Researcher: A valine near the end of a helix meets both antibody chains at this site. The target is a GAF domain-containing protein from Microbacteriaceae, and the binder is an Fv.

Target: MGMTHTIRPSDPRLSRDRVLATDADMHELIELLLERANQRQVWLFVFDDAQRVVGPLMPMDDFPESPDGLVETDDLGLVSVPHVFVDRAGMVCEVLGAASIALVWERRGSEKFTAEDRAWARALAHEATEHGPRLRAQFVLHDTGLRQLTPDDYA

Starting design: VH: EVQLVESGAEVVKPGASVKMSCKASGYTFTDSDMHWIKQTPGQGLEWIGAIDPEDGETSYTQKFKVKATLTSDKSSSTAYMQLSSLTSEDSAVYFCARSSEKQRLLISYWGQGTSVTVSS VL: DIVMTQSPASLTVSLGQRATISCRASKSLPLLAHLMVHWYQQRPGQPPKLLIYLVSNLKSGVPARFNGSGSGTDFTLNIHPVEEEDAATYYCQHKTRSPATFGSGTKLEIK

In silico complex, binder last:
């Protein structure tokens, strides 16, 4: 258990039945669950047709500092890391019966977007458009809270 | 209720071919891939291949590309697997199994298995 | 290309104890690829049935005494407390876009 938790499991704002129709709804839920940055990792959130969160929380701390590298895979050949990430996120959606995703880039620092934040958000948005599940939103979780990256932030 | 009913046990001679069936009911046949899995004592489970009944597209593990042929018939909701040039190594239980329409990568329902014995 | 190696090949556990079954991938499964690991249970005389998907998610109707975990190359199925009905062979499976691969199986016996 990395971060301090003060939220009760029965909190209705955290209900699996909660419909997250807007970016603001997602922002509220994610901030309640994650609070503040504790380490460098990315979170995959997955939503069903009714825009409810499904599956477990899925953090990953093994992504590189730059989205520009290539990785050899058994099934996709030699492809970029963002390509693999989006492909596997799509597989997770297929297994869970999900329709869309959101990403949370957790890192220490201020609410100001870094070049790394923008580069990763751009790469993932591009790959999701090309072959991935629908990407609803991307966020940075920083030292004091959660801030949404919009397309204007990383274009 | 989802059911996959496989054809009965086969005892065949080396060099022959066998064609087994898997009749599906309780769901829309064309909405799920049909998978075939071989089970032998000691070697466990081996995925042979799958067919998408909607368009007939197939995929196979390399080991089985020549050995197995997967087909299906939409009108009877039945999938078939033919095994050719049988040897004793083909003696096994063969399962058909399906993914669900929502979880296409997840095999969730299995037939009862068809036992094939290759005997001289 | 990915080989899933299970251990042990068999184990015997007393009622109420913990059974631990391991599955290891032959290559690193980076990013979300490590989540594509599933577990099947096959009781004697029956076809396999899906038990756990995406490493740790229980299929509907599976008792909470089953627990899956893992990361990187190492995955574990735990059963605690073990009950008589758990006597079965357990298989892990990895599936991305390549043909699915199963582990060799672990036979669980109850004493």
């Amino acid at each position: 258990m990395g971060m301090t938790h003060t939220i009760r499991p029965s909190d209705p704002r955290l209900s699996r039945d909660r419909v997250l129709a807007t970016d603001a709804d997602m922002h509220e839920l994610i901030e309640l669950l994650l609070e503040r940055a504790n380490q460098r990792q990315v979170w995959l959130f997955v939503f069903d047709d009714a825009q409810r969160v499904v599956g477990p929380l899925m953090p990953m701390d093994d992504f590189p500092e730059s989205p520009d590298g290539l990785v050899e895979t058994d099934d996709l050949g030699l492809v970029s890391v963002p390509h693999v990430f989006v492909d596997r996120a799509g597989m997770v959606c297929e297994v869970l019966g999900a329709a869309s995703i959101a990403l949370v880039w957790e890192r220490r620092g201020s609410e100001k977007f870094t070049a790394e934040d923008r580069a990763w958000a751009r790469a993932l948005a591009h790959e999701a458009t090309e072959h991935g599940p629908r990407l609803r939103a991307q966020f940075v979780l920083h030292d004091t809270g959660l801030r949404q990256l919009t397309p204007d932030d990383y274009a | 209720e989802v059911q996959l009913v496989e054809s009965g046990a086969e005892v065949v001679k080396p060099g022959a071919s066998v064609k087994m069936s898997c009749k599906a009911s309780g769901y829309t046949f064309t909405d799920s891939d049909m998978h075939w899995i071989k089970q032998t004592p000691g070697q466990g489970l081996e995925w042979i291949g799958a067919i998408d009944p909607e368009d007939g597209e197939t995929s196979y593990t390399q080991k089985f590309k020549v050995k197995a042929t997967l087909t299906s018939d939409k009108s009877s909701s039945t999938a078939y697997m033919q095994l050719s040039s049988l040897t004793s190594e083909d003696s096994a239980v063969y399962f058909c199994a399906r993914s669900s329409e929502k979880q296409r990568l997840l095999i969730s329902y299995w037939g009862q298995g068809t036992s094939v014995t290759v005997s001289s | 290309d990915i080989v899933m190696t299970q251990s042990p090949a068999s184990l015997t556990v007393s009622l109420g104890q913990r059974a631990t079954i391991s599955c290891r991938a032959s290559k690193s499964l980076p990013l979300l690829a490590h989540l594509m690991v599933h577990w099947y249970q096959q009781r004697p005389g029956q076809p396999p049935k899906l038990l756990i998907y995406l490493v740790s998610n229980l299929k509907s109707g599976v008792p909470a005494r089953f627990n899956g975990s893992g990361s990187g190359t190492d995955f574990t199925l735990n059963i605690h407390p073990v009950e008589e009905e758990d006597a079965a062979t357990y298989y892990c499976q990895h599936k991305t876009r390549s043909p699915a691969t199963f582990g060799s199986g672990t036979k669980l016996e109850i004493k």

Modeller: Every structure and effect on binding here comes from prediction rather than measurement. H: and L: mark the binder's heavy and light chains, unprefixed residues are the target's, and numbering is sequential along each chain.

Researcher: The first trial is H:Q103→R in CDR-H3. The glutamine rests on that valine, V95, and hydrogen-bonds to its backbone. What happens?

Modeller: It ranks about level with the start, so glutamine stays. Arginine keeps those contacts and also bonds to L96's backbone, without evident benefit.

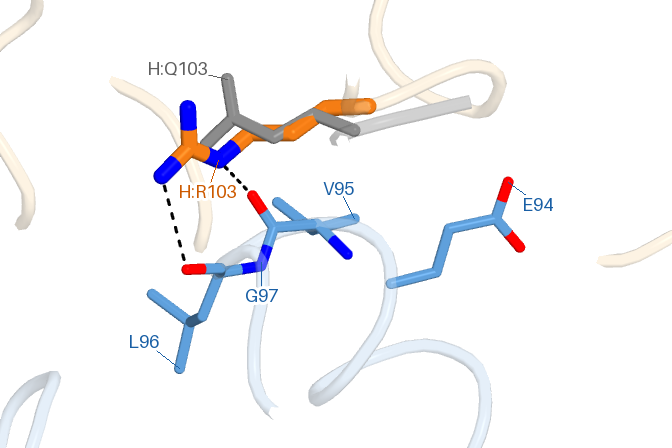
H:Q103→R near V95 and L96, with the old side chain gray, the new one orange and target residues blue. Each close-up shows one of several predicted models, with close polar atoms joined by dashes; the description keeps to bonds found in a majority of the models.

Researcher: And L:L54→Y, where the CDR-L2 leucine lies against V95 and L96?

Modeller: It ranks far lower and is discarded. No reliable pose emerges, so I can only infer that the ring is too bulky for this hydrophobic spot.

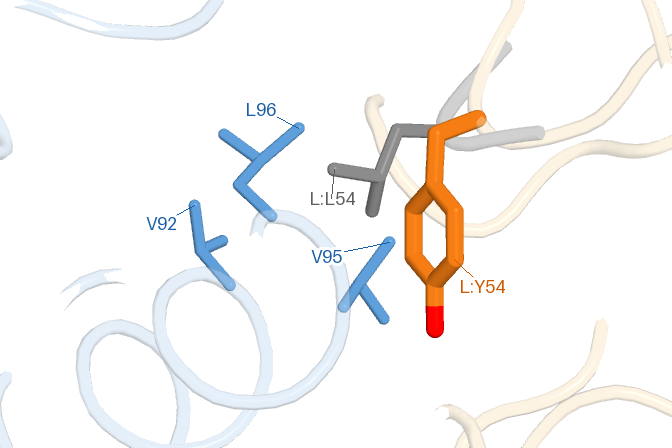
L:L54→Y beside V92, V95 and L96.

Researcher: The neighbouring framework tyrosine touches V95. What about L:Y53→F?

Modeller: The ranking hardly moves, and tyrosine remains. Phenylalanine meets V95 and L96, suggesting the hydroxyl is dispensable.

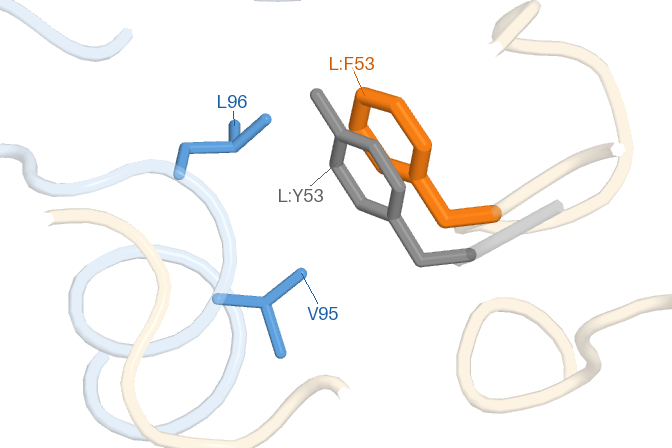
L:Y53→F beside V95 and L96.

Researcher: L:T96→V replaces a CDR-L3 threonine that hydrogen-bonds to D75 and touches R88 and M91. Does that matter?

Modeller: It roughly ties with the start and is dropped. The similarly shaped valine keeps the packing but loses the bond; a new salt bridge from L:R97 to D75 may compensate.

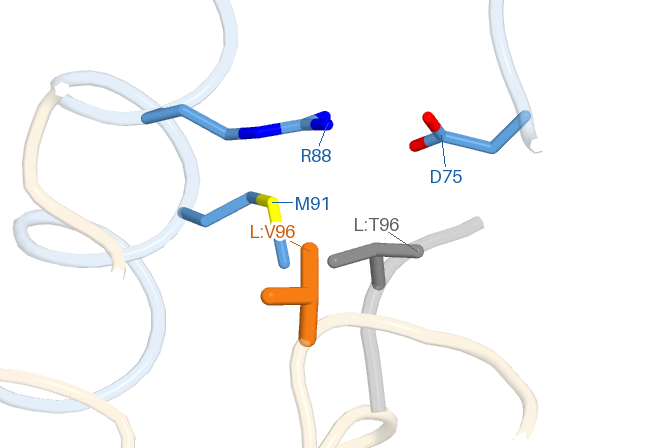
L:T96→V with D75, R88 and M91.

Researcher: What of L:N57→E, where the CDR-L2 asparagine sits against P56?

Modeller: It outperforms the start in silico and becomes the best design so far. Glutamate spans loop residues G55 and P56, while L:H38 gains contact with V95 and L:R97 forms a salt bridge with E94. The longer side chain may help seat the light chain; its charge has no evident partner.

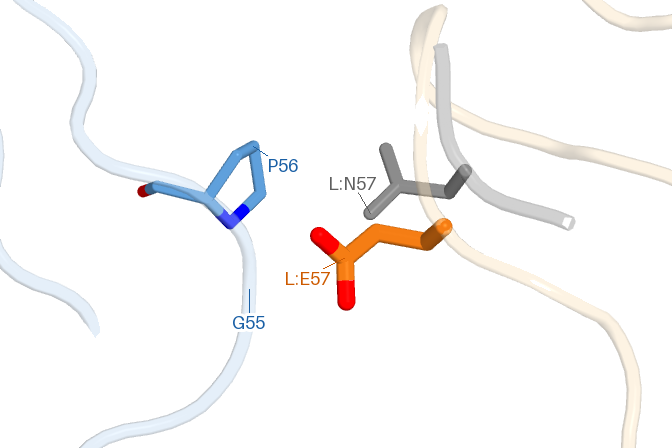
L:N57→E beside G55 and P56.

Researcher: Next, H:L105→I comes with L:R97→Q. The CDR-H3 leucine touches M91 and E94. The CDR-L3 arginine contacts D75, L76 and M91, and forms salt bridges with D87 and E94.

Modeller: The pair ranks lower, and neither is kept. Isoleucine adds V95 to the leucine's contacts. Glutamine hydrogen-bonds to D87 but gives up M91 and both salt bridges. Losing positive charge beside two carboxylates is a plausible cost, though neither replacement is isolated.

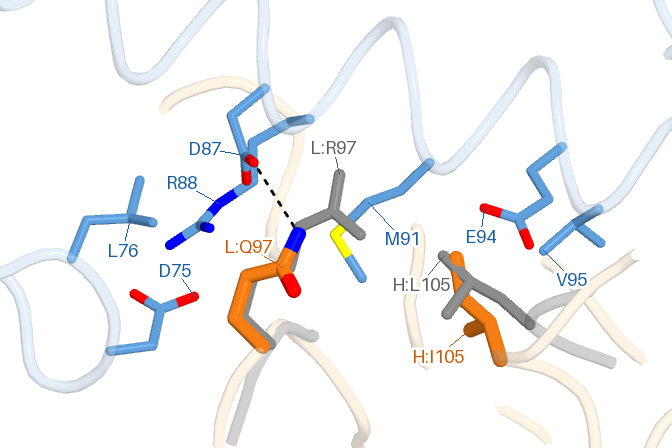
L:R97→Q and H:L105→I around D87, M91, E94 and V95.

Researcher: How does L:L32→M fare? This CDR-L1 leucine nestles among M60, F85, R88 and A89.

Modeller: It ranks higher and is carried forward. Methionine reaches the strand residue L44 while leaving A89, so its flexible chain may suit this largely hydrophobic pocket.

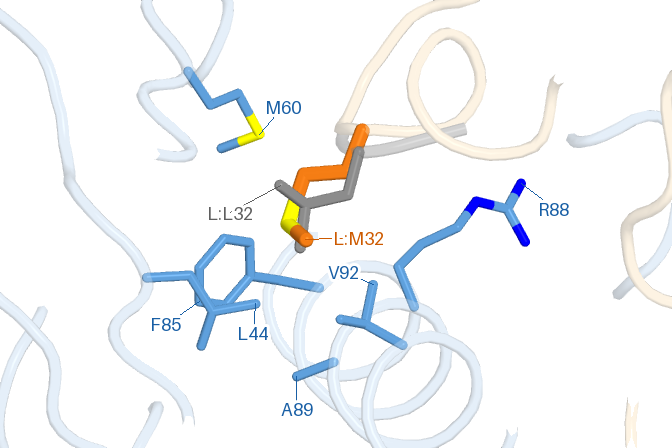
L:L32→M among L44, M60, F85 and R88.

Researcher: Then L:M32→L arrives with L:A33→L. The methionine touches L44, M60, F85 and R88, while the alanine only grazes R88.

Modeller: Together they outperform the best design so far in silico, and both stay. L:L32 contacts L44, M60, R88 and A89, and L:L33 lies against R88, although CDR-L3 loses its hydrogen bonds to D75. Only L:L33 distinguishes this from the lower-ranked L:N57→E design, so it earns credit, probably for covering the arginine's hydrocarbon stem.

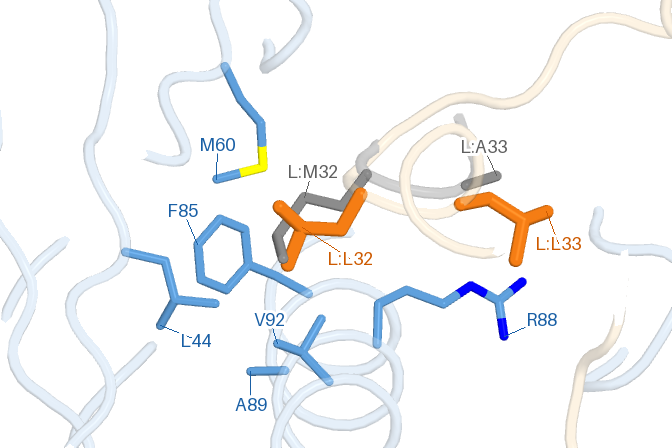
L:M32→L and L:A33→L near L44, M60, R88 and A89.

Researcher: What about L:T96→R, now that the threonine touches just M91?

Modeller: The rank is essentially unchanged, so threonine stays. Arginine also leans on M91, and its charge apparently finds no partner.

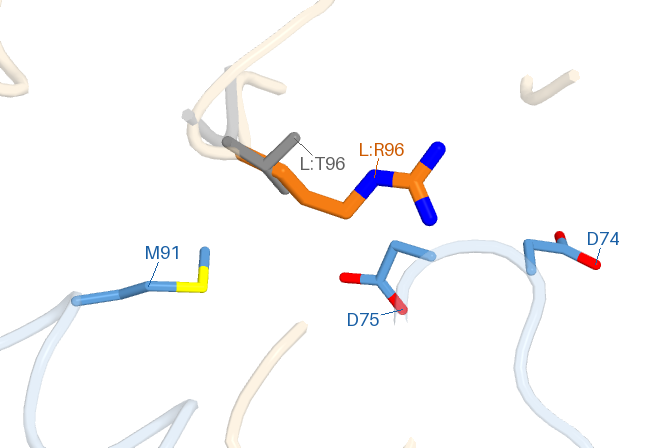
L:T96→R near D74, D75 and M91.

Researcher: H:L105→V shortens a leucine that contacts M91, E94 and V95 and shares a backbone hydrogen bond with E94. The result?

Modeller: It underperforms in silico, and leucine is retained. Valine loses M91 and the backbone bond, and the salt bridge from H:K102 to D49 disappears. A shorter side chain, branched nearer the backbone, may unsettle the loop.

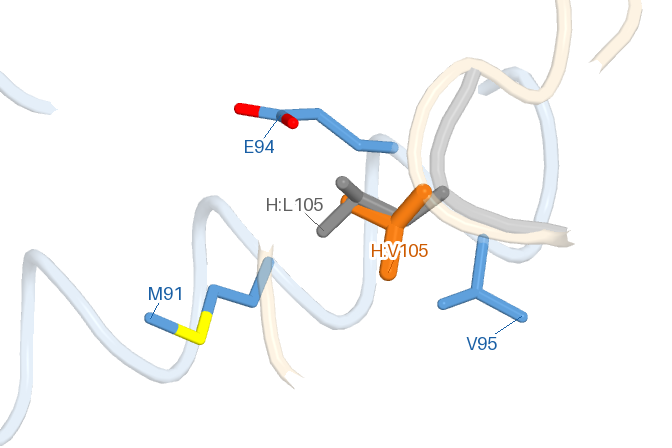
H:L105→V beside M91, E94 and V95.

Researcher: And L:M36→L, at the CDR-L1 methionine lying on M91 and V92?

Modeller: It ranks about the same and is set aside. Leucine keeps only M91, a loss perhaps offset by L:P30's backbone bonding to R88 and L:H38 meeting V95.

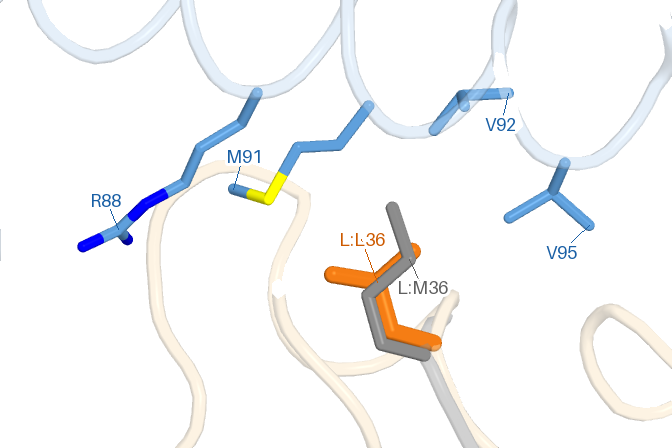
L:M36→L near R88, M91, V92 and V95.

Researcher: Suppose L:M36→L comes with H:Q103→R. The methionine touches M91 and V92; the glutamine now touches V95 and L96, still bonding to V95's backbone.

Modeller: The combination comes out about even, so neither is adopted. Leucine repeats its trade of contacts, and arginine keeps the packing without the hydrogen bond, which seems sufficient.

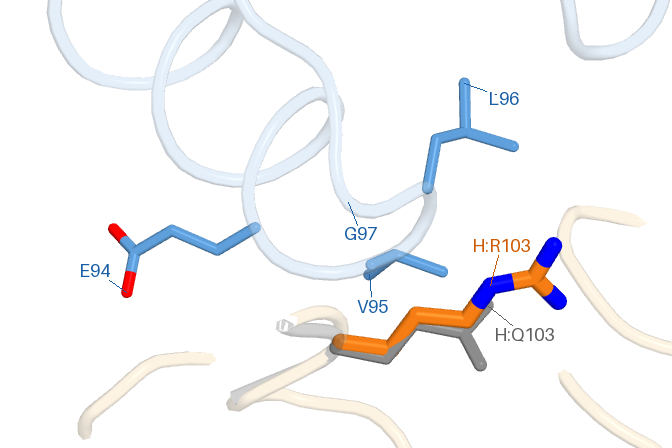
H:Q103→R near E94, V95 and L96.

Researcher: What if H:Q103→R, at that same V95 and L96 contact, accompanies H:K102→S, whose lysine forms a salt bridge with D49?

Modeller: There is no appreciable shift in rank, and both are dropped. Arginine stays on V95 and L96, while serine merely brushes E94 and G97. The salt bridge appears expendable.

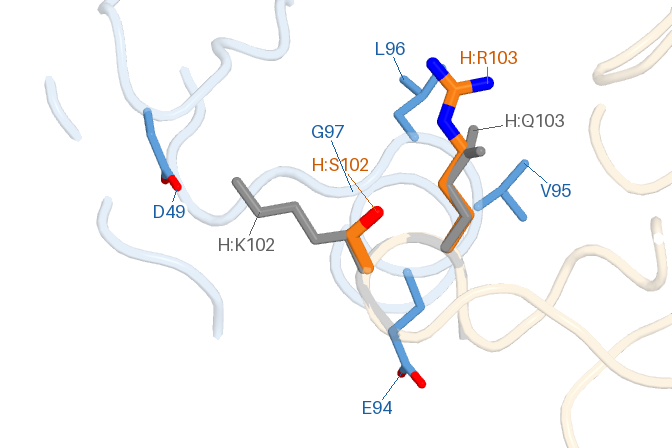
H:Q103→R and H:K102→S with D49, E94, V95 and L96.

Researcher: And H:Q103→R alone on this design, with glutamine starting from those same contacts?

Modeller: It ranks alongside the best design so far, which stands. Arginine touches V95 and L96 without the backbone bond, again suggesting that bond is optional.

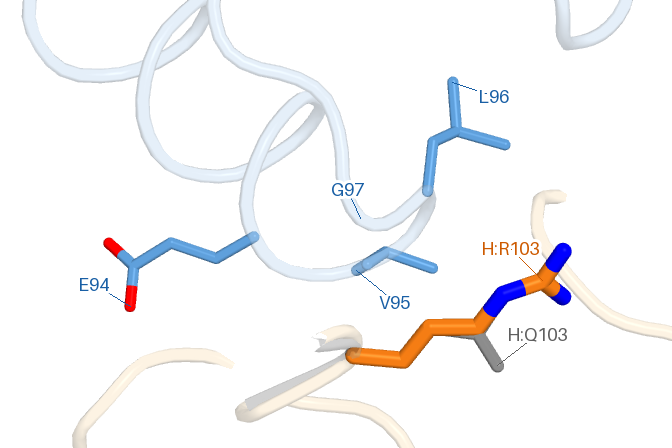
H:Q103→R beside V95, L96 and G97.

Researcher: L:Y53→A removes a ring that by now only skims V95 and L96. What follows?

Modeller: The ranking holds roughly steady, and tyrosine is kept. Alanine scarcely reaches V95; the ring was probably peripheral.

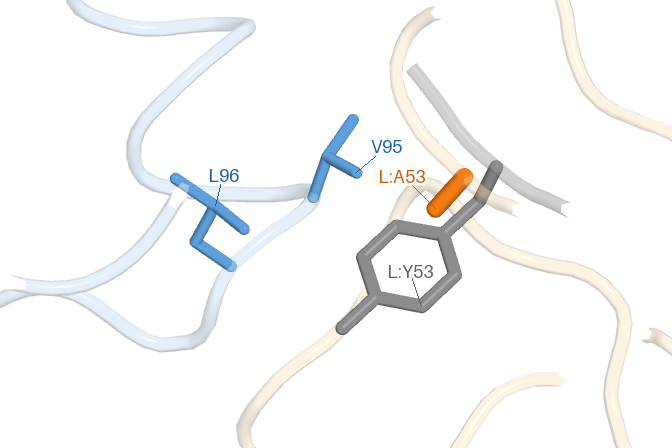
L:Y53→A near V95 and L96.

Researcher: How about H:Q103→R with L:T96→R, replacing the glutamine on V95 and L96 and the threonine on M91?

Modeller: They rank neither clearly higher nor lower, and are not retained. Each arginine preserves its predecessor's packing but forms no salt bridge, so the extra charge seems unused.

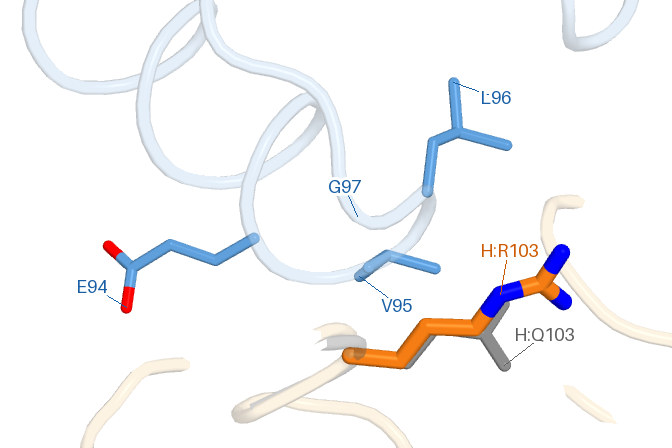
H:Q103→R with E94, V95 and L96.

Researcher: Which design is best overall?

Modeller: The one carrying L:A33→L and L:N57→E. It ranks far higher than the start, with a confidently predicted interface.

Final design: VH: EVQLVESGAEVVKPGASVKMSCKASGYTFTDSDMHWIKQTPGQGLEWIGAIDPEDGETSYTQKFKVKATLTSDKSSSTAYMQLSSLTSEDSAVYFCARSSEKQRLLISYWGQGTSVTVSS VL: DIVMTQSPASLTVSLGQRATISCRASKSLPLLLHLMVHWYQQRPGQPPKLLIYLVSELKSGVPARFNGSGSGTDFTLNIHPVEEEDAATYYCQHKTRSPATFGSGTKLEIK

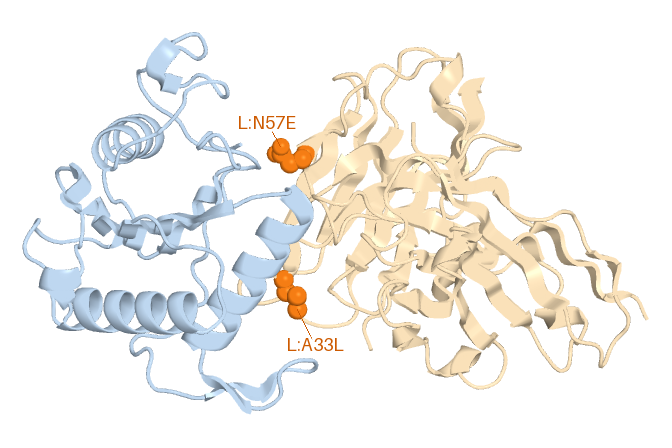
The final complex, with the target pale blue, the binder pale orange and side chains differing from the start as orange spheres.

Researcher: What does this target want from a binder?

Modeller: The predictions favor aliphatic side chains along the helix from R88 to L96: leucine or methionine at L:32 reaching toward L44 and M60, leucine at L:33 over R88, leucine at H:105 across M91, E94 and V95, and leucine at L:54 against V95 and L96. Around them, they favor glutamate at L:57 beside G55 and P56 and, less certainly, arginine at L:97 pairing with D87 and E94. They disfavor tyrosine at L:54 and valine at H:105, while added arginines at H:103 or L:96 bring no predicted gain.